# Mutations in a nanobody designed against a HAF family repeat

The target is the extracellular repeat, HAF family, from Kibdelosporangium aridum.

Target sequence: MITGTVQQGSVSYAVRWERNGSITKLDALPGGQSAEGTEINDTGMIVGWSLDAGGESRPVRWAADGSVTDLGVLRGHVWGYAEAVSNNGMAVGRSIGTNVRGVRWSR

Starting nanobody, numbered sequentially along the chain: QVQLQESGGGLVQPGGSLRLSCAASGSISSLRGTGWYRQPPGKQREWVATILSSGGIAYADSVKGRFAISRDNAKNTVYLQMNDLKPEDTAVYYCNANSRSYRSWGQGTQVTVSS

Predicted complex (target, then binder):
Amino acid sequence: MITGTVQQGSVSYAVRWERNGSITKLDALPGGQSAEGTEINDTGMIVGWSLDAGGESRPVRWAADGSVTDLGVLRGHVWGYAEAVSNNGMAVGRSIGTNVRGVRWSR
Amino acid sequence: QVQLQESGGGLVQPGGSLRLSCAASGSISSLRGTGWYRQPPGKQREWVATILSSGGIAYADSVKGRFAISRDNAKNTVYLQMNDLKPEDTAVYYCNANSRSYRSWGQGTQVTVSS
Repeated sequence: MITGTVQQGSVSYAVRWERNGSITKLDALPGGQSAEGTEINDTGMIVGWSLDAGGESRPVRWAADGSVTDLGVLRGHVWGYAEAVSNNGMAVGRSIGTNVRGVRWSR
Repeated sequence: QVQLQESGGGLVQPGGSLRLSCAASGSISSLRGTGWYRQPPGKQREWVATILSSGGIAYADSVKGRFAISRDNAKNTVYLQMNDLKPEDTAVYYCNANSRSYRSWGQGTQVTVSS
């Protein structure tokens, strides 16, 4: 299984390419208008980012069933990205505000 | 860090149009995204529109269908075309730029919509 981003007009959305060749669209956060998939693990979990309803990039995780979770950023920070995910579901990425910090999210 | 300068604000009648420009001191193609915010009189700054490095675009509900964000990477400039302007669009408009490590803001340009 592979993840990536498909642009359709002015909208970007995250996808999973299934083993049978089909494409599954992954929803952005509620009110979000664009999202990108960055990495997938062996169980089909995907991490990346999604805009939220206020136009901020949020680090997110998509479960194998396609459900999206806002992973959150550090207190006082504004936006972030999830960049990698392990087969155990631990994610890593960035949290950004007045500074930048590496962040780890547990399953 | 990139520096940003807005221009194109002014006084306009309801129903009119304006185009805002945001000139960047460096390459905008290397940024994660750029956007527009506004601060109406007596209110908190609110998001207006975003254009991502990927080309993804998003708008606040209050401006969707009336405003269009675009960019010209060769000129390092982001635009906000504002059509069908209403009195509630009166605000100081700020552009911003998001990099991998910082967010920069312009100093703002005033838009006043009044009959």

All structures are predicted, and every binding outcome is computed from their interfaces rather than measured.

## Design 1: Leu52 to Tyr, Asn98 to Phe, Ser101 to Leu

This design is predicted to bind much more weakly than its parent, the starting nanobody, and yields no reliable complex. In the parent, Leu52 of CDR2 rests against target Trp49 and Leu51. In CDR3, Asn98 lies against target Trp79, and Ser101 grazes target Ile96 and Val100. All three side chains grow, so crowding is plausible.

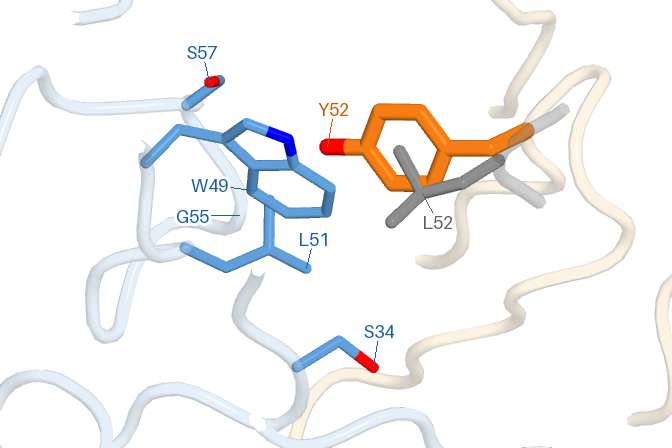
Leu52 to Tyr near target Trp49 and Leu51, with the old side chain gray, the new one orange and target residues blue. Throughout, dashed lines are the polar contacts of just the one model drawn; the description keeps to bonds found in a majority of the models.

## Design 2: Leu52 to Asn, Ala58 to Tyr, Arg100 to Tyr

The combination is computed to be strongly unfavorable, with no dependable binding mode. Replacing Arg100 removes a positive charge near target Arg94. Any relief may be outweighed by polar Asn52 facing a hydrophobic patch, or by a large ring where Ala58 of CDR2 meets target Gln33.

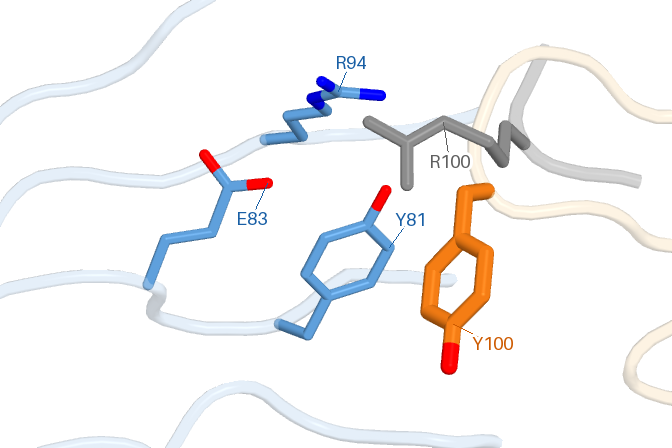
Arg100 to Tyr near target Tyr81, Glu83 and Arg94.

## Design 3: Leu52 to Trp, Gly56 to Gln

Predicted binding is much weaker, and the nanobody cannot be placed with confidence. Gly56 of CDR2 lies at the edge of contact with target Ser10, Ser12 and Ser34. There may be too little room for a side chain here, or for an indole at position 52.

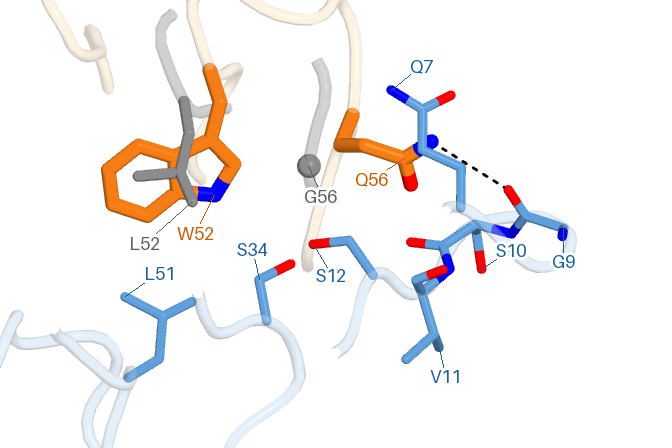
Gly56 to Gln and Leu52 to Trp near target Ser10, Ser12, Ser34 and Leu51.

## Design 4: Ile57 to Thr, Ser101 to Arg

The pair is computed to be neutral and is not kept. Thr57 preserves the CDR2 backbone hydrogen bond with target Ser10 and replaces packing with side-chain hydrogen bonds to that residue, perhaps an even trade. Arg101, like the serine, only skims target Ile96 and Val100.

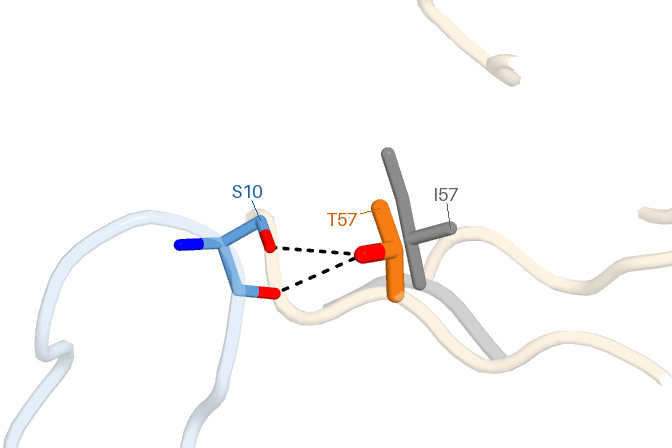
Ile57 to Thr beside target Ser10.

## Design 5: Asn98 to Asp

Predicted binding is essentially unchanged, so the parent stays. Asp98 loosens the contact with target Trp79. Elsewhere, binder Arg32 gains a hydrogen bond to target Ser57 and binder Arg100 settles against target Arg94, possibly compensating.

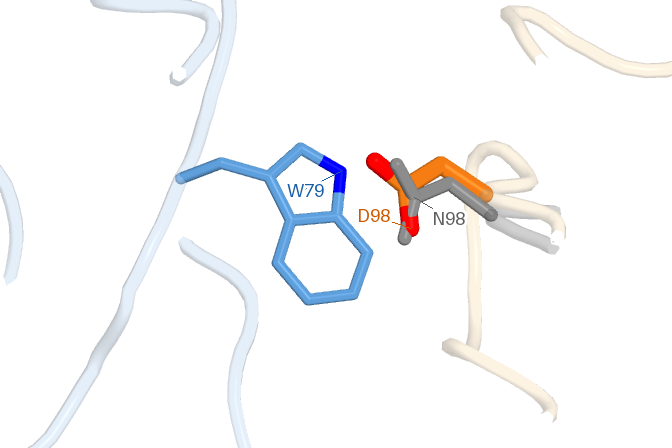
Asn98 to Asp beside target Trp79.

## Design 6: Gly33 to Lys

This mutant is predicted to bind more tightly and becomes the parent. Gly33 of CDR1 has no stable contact, whereas lysine reaches the backbone of target Gly55 and donates a hydrogen bond. Binder Arg100 also comes to rest against target Arg94. The long side chain probably helps by bridging a gap that glycine leaves open.

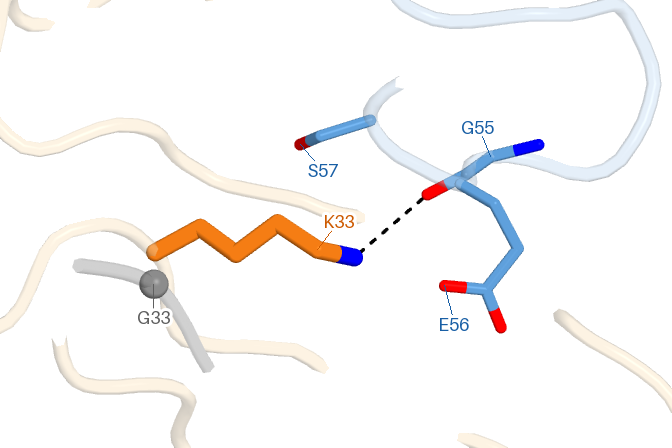
Gly33 to Lys near target Gly55, Glu56 and Ser57.

## Design 7: Ser54 to Thr, Gly56 to Leu, Ala58 to Lys

These mutations are computed to be strongly unfavorable, leaving no credible complex. In the parent, Ser54 hydrogen bonds to target Ser12, Gly56 skirts the same region, and Ala58 meets target Gln33. Enlarging all three may keep CDR2 from lying close to the target.

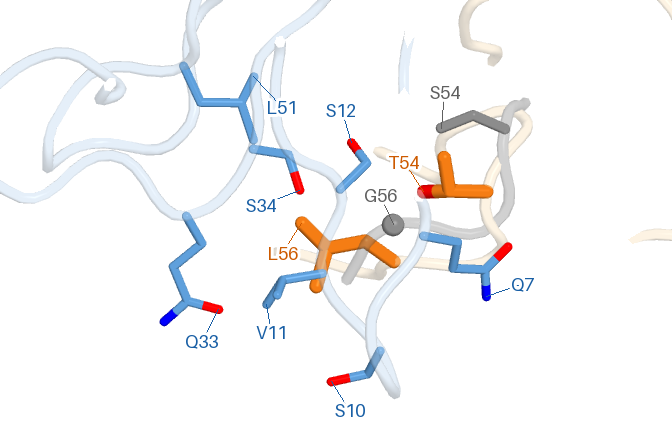
Ser54 to Thr and Gly56 to Leu near target Gln7, Ser10 and Ser12.

## Design 8: Ser99 to Gly, Arg103 to His

Weaker binding is predicted for this CDR3 pair. Arg103 forms a salt bridge with target Glu56 and lies against target Trp79. The shorter, mostly uncharged histidine does neither, meeting target Val78 and Gly97 instead. Binder Lys33 takes up the bridge, apparently without making good the loss. Position 99 stays peripheral, though glycine may loosen the loop.

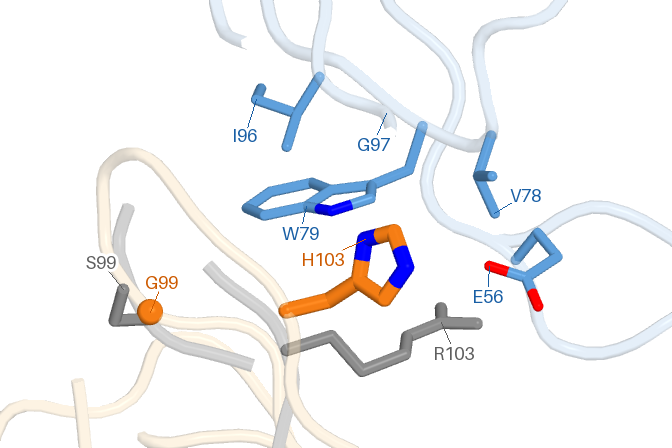
Arg103 to His and Ser99 to Gly near target Glu56, Val78 and Trp79.

## Design 9: Leu52 to Tyr, Ser54 to Thr, Ile57 to Leu

The design is predicted to bind far more weakly, and its placement is uncertain. The mutations alter CDR2 residues that contact target Trp49, Leu51, Ser12 and Ser10. Tyr52 is the largest change and also occurs in design 1, making it a suspect, though it is never tested alone.

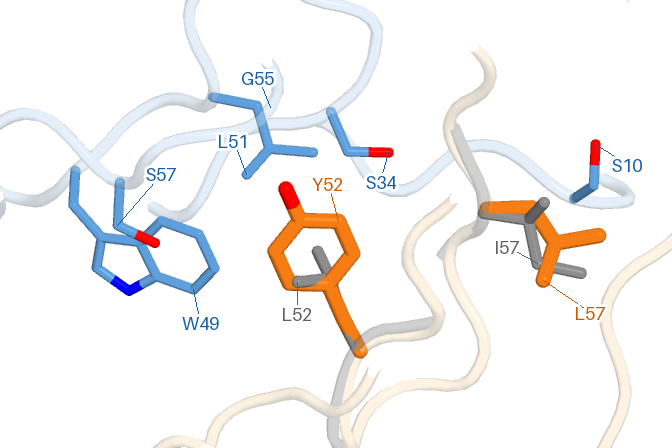
Leu52 to Tyr and Ile57 to Leu, laid onto the parent's pose, near target Ser10, Trp49 and Leu51.

## Design 10: Ser54 to Asn

The mutation is computed to be neutral and is not carried forward. Asparagine keeps the hydrogen bond to target Ser12, suggesting that either small polar group serves here.

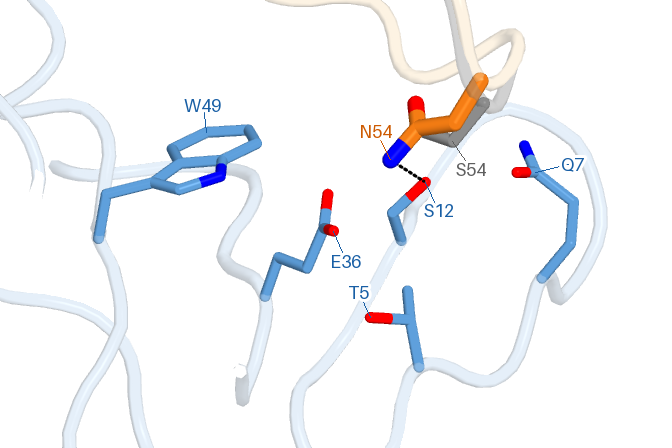
Ser54 to Asn near target Gln7, Ser12 and Glu36.

## Design 11: Ala58 to Thr, Arg100 to Trp

Together these are computed to be strongly unfavorable. Thr58 meets target Leu51 instead of Gln33, and Trp100 lies against target Tyr81 instead of Arg94. Binder Asn98 loses target Trp79, while binder Arg32 and Trp47 gain contacts with target Trp49 and Ala53, respectively. The nanobody appears to shift, at a cost exceeding any benefit of removing the like-charge pair.

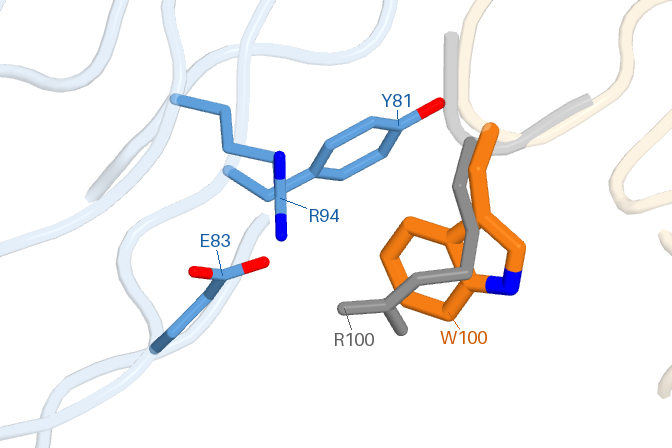
Arg100 to Trp near target Tyr81, Glu83 and Arg94.

## Design 12: Ile57 to Leu, Asn98 to Asp

Tighter binding is predicted, and both mutations enter the parent. The contacts do not explain the gain. Leu57 keeps the packing and backbone hydrogen bond with target Ser10, and Asp98 stays against target Trp79 while placing a negative charge near target Glu56. Asp98 alone is neutral in design 5, but that background lacks Lys33, so the credit remains unassigned.

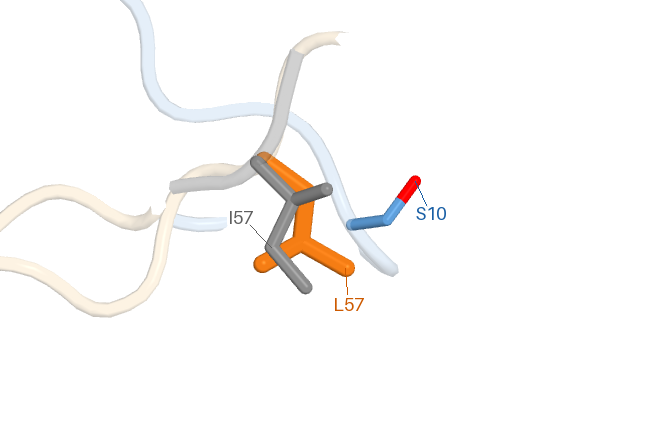
Ile57 to Leu beside target Ser10.

## Design 13: Leu31 to Phe, Leu52 to Val, Ser101 to Asp

This combination is computed to be favorable and becomes the parent. Asp101 turns a marginal position into a salt bridge with target Arg94, and binder Arg32 gains another with target Glu83. The smaller Val52 still meets target Trp49 and Leu51, while position 31 of CDR1 remains without a stable contact. The charge pairs are a plausible cause, although no mutation is isolated.

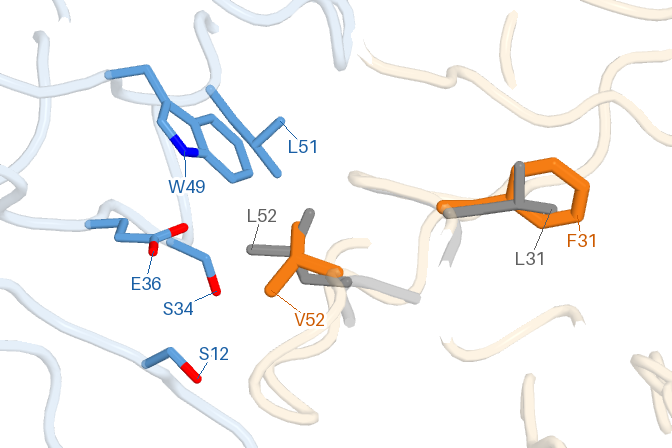
Leu52 to Val and Leu31 to Phe, with target Glu36, Trp49 and Leu51.

## Design 14: Lys33 to Ala, Val52 to Leu, Leu57 to Ile

The design is predicted to bind more weakly. Ala33 cannot reach target Leu51, which the parent's lysine lies against, or the backbone of target Gly55. Binder Arg32 also loses its bridge to target Glu83. Positions 52 and 57 keep their partners, so losing the lysine is the likeliest cause, consistent with design 6.

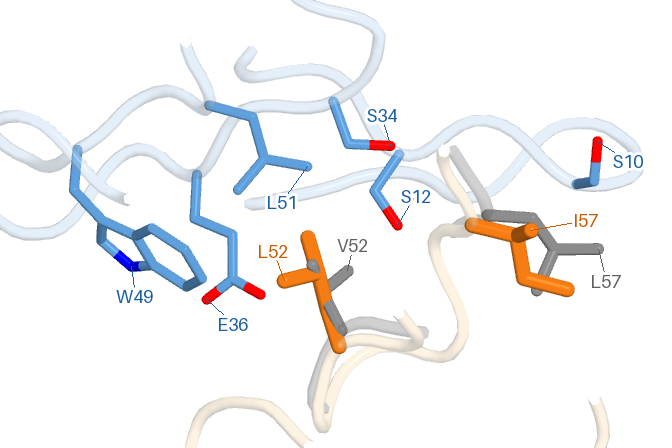
Val52 to Leu and Leu57 to Ile near target Ser10, Trp49 and Leu51.

## Design 15: Gly55 to Tyr, Asp101 to Tyr

The two tyrosines are computed to be unfavorable. In CDR2, Tyr55 trades a backbone hydrogen bond to target Gln7 for packing against target Gln7 and Ser12, and binder Ser54 loses its hydrogen bond. Tyr101 meets target Val100 but gives up the bridge to target Arg94. Binder Arg32 switches from target Glu83 to Glu36, and binder Lys33 leaves target Leu51. The added aromatic surface seems a poor substitute for the polar contacts.

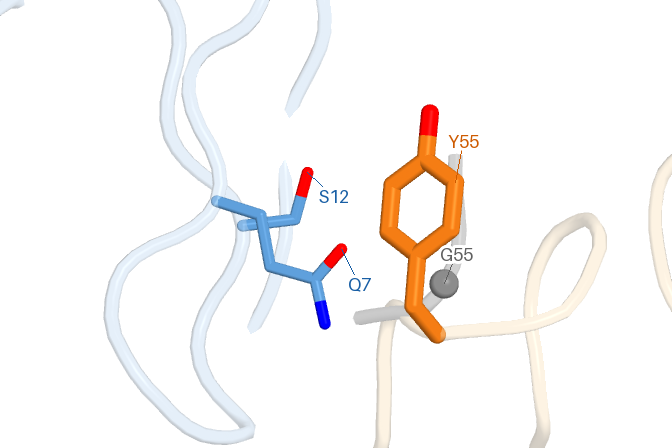
Gly55 to Tyr beside target Gln7 and Ser12.

## Design 16: Ala58 to Pro, Tyr59 to Ala

Much weaker binding is predicted, with no trustworthy complex. Both parent residues engage target Gln33, Ala58 by packing and Tyr59 through its backbone. Proline may distort this stretch of chain, and removing the tyrosine ring may leave it less well supported.

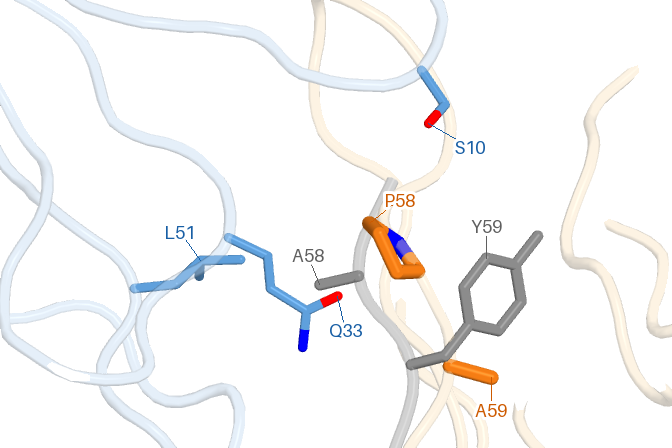
Ala58 to Pro and Tyr59 to Ala, laid onto the parent's pose, near target Ser10, Gln33 and Leu51.

## Design 17: Lys33 to Ser, Ser54 to Thr, Asp98 to Phe

This set is computed to be strongly unfavorable. Thr54 keeps the hydrogen bond to target Ser12 and adds contact with target Thr5, while Phe98 spreads over target Trp79, Tyr81 and Ile96. However, Ser33 loses both lysine contacts, and the bridge from binder Arg32 to target Glu83 disappears. These losses may dominate, though Thr54 and Phe98 could also contribute.

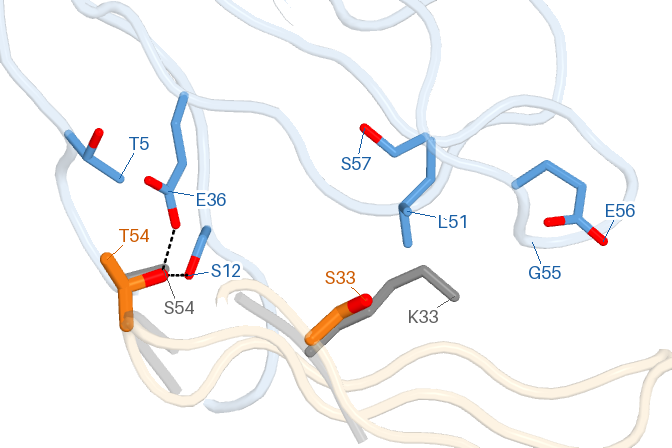
Ser54 to Thr and Lys33 to Ser near target Thr5, Ser12, Leu51 and Gly55.

## Design 18: Arg32 to Phe, Ser99 to Thr

Predicted binding is about the same, and the parent is retained. Phe32 of CDR1 gives up the bridge to target Glu83 but keeps target Tyr81 and adds target Trp49, Ser57 and Trp79. Binder Arg100 moves from target Arg94 to Tyr81, binder Arg103 leaves target Trp79, and Thr99 remains peripheral. Aromatic packing may roughly replace the charge pair.

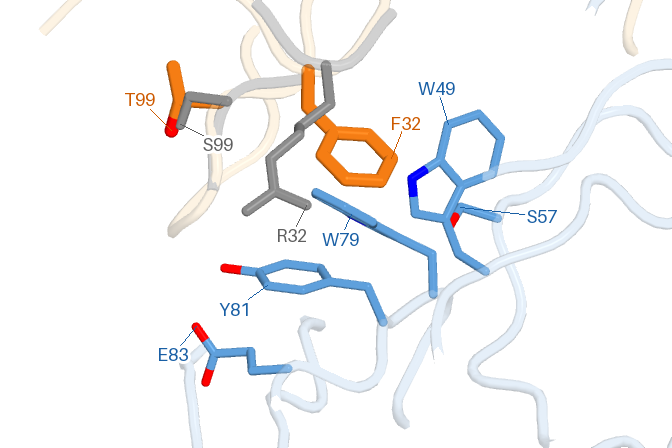
Arg32 to Phe and Ser99 to Thr near target Trp49, Trp79, Tyr81 and Glu83.

## Design 19: Lys33 to Pro, Val52 to Leu, Gly56 to Ser

The design is predicted to bind far more weakly. Pro33 makes no lasting contact, and Leu52 keeps the same partners as valine. Ser56 reaches target Gln7 and Val11, but binder positions 54 and 56 both lose their hydrogen bonds to target Ser12. Binder Arg32 also leaves target Tyr81 and Glu83, suggesting that both CDR1 and CDR2 are disturbed.

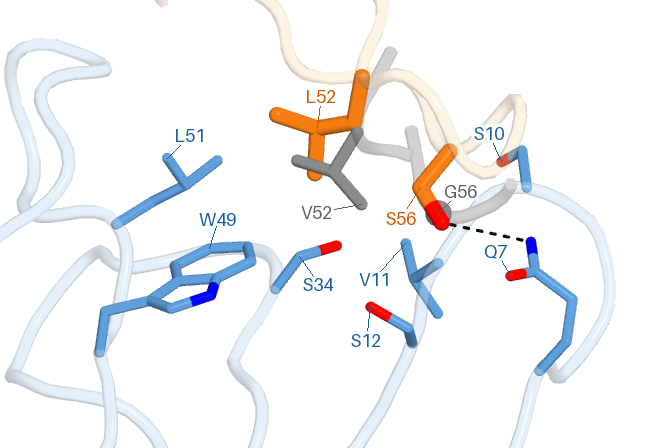
Gly56 to Ser and Val52 to Leu near target Gln7, Val11, Ser12 and Trp49.

## The final design and what the predictions favor

Design 13 is the best overall, with a confidently modelled interface and much tighter predicted binding than the starting nanobody. It carries Phe31, Lys33, Val52, Leu57, Asp98 and Asp101.

Final sequence: QVQLQESGGGLVQPGGSLRLSCAASGSISSFRKTGWYRQPPGKQREWVATIVSSGGLAYADSVKGRFAISRDNAKNTVYLQMNDLKPEDTAVYYCNADSRDYRSWGQGTQVTVSS

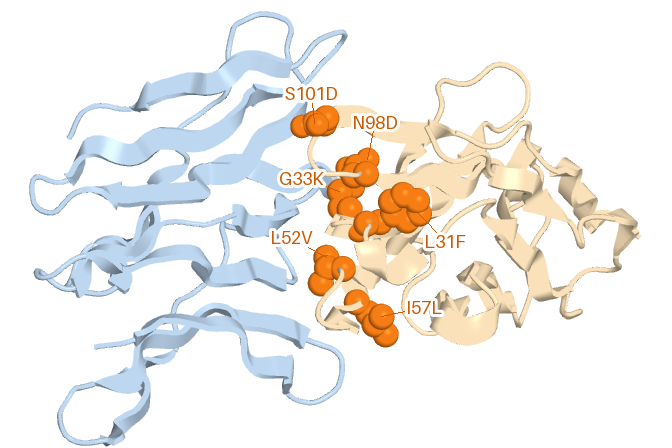
The final complex, with the target pale blue, the binder pale orange and side chains that differ from the start shown as orange spheres.

The predictions favor a compact CDR2 whose backbone hydrogen bonds to target Gln7, Ser10, Ser12 and Gln33. This means a modest aliphatic residue at binder position 52 against target Trp49 and Leu51, serine or asparagine at 54, glycines at 55 and 56, leucine at 57 and alanine at 58. Framework Trp47 rests against target Gly54 and Gly55 alongside.

Around this core, they favor long or charged side chains. Binder Lys33, the only gain shown by a single mutation, reaches target Leu51 and Gly55. Binder Arg32, Asp101 and Arg103 pair with target Glu83, Arg94 and Glu56, respectively, although an aromatic residue appears tolerable at 32. Binder Asp98 and Arg103 cover target Trp79.

The changes to avoid are aromatic residues or asparagine at 52, threonine at 54, anything larger at 55, 56 or 58, short side chains at 33, and aromatic replacements for Arg100. Each appears only in designs with several mutations, so the individual penalties are inferred.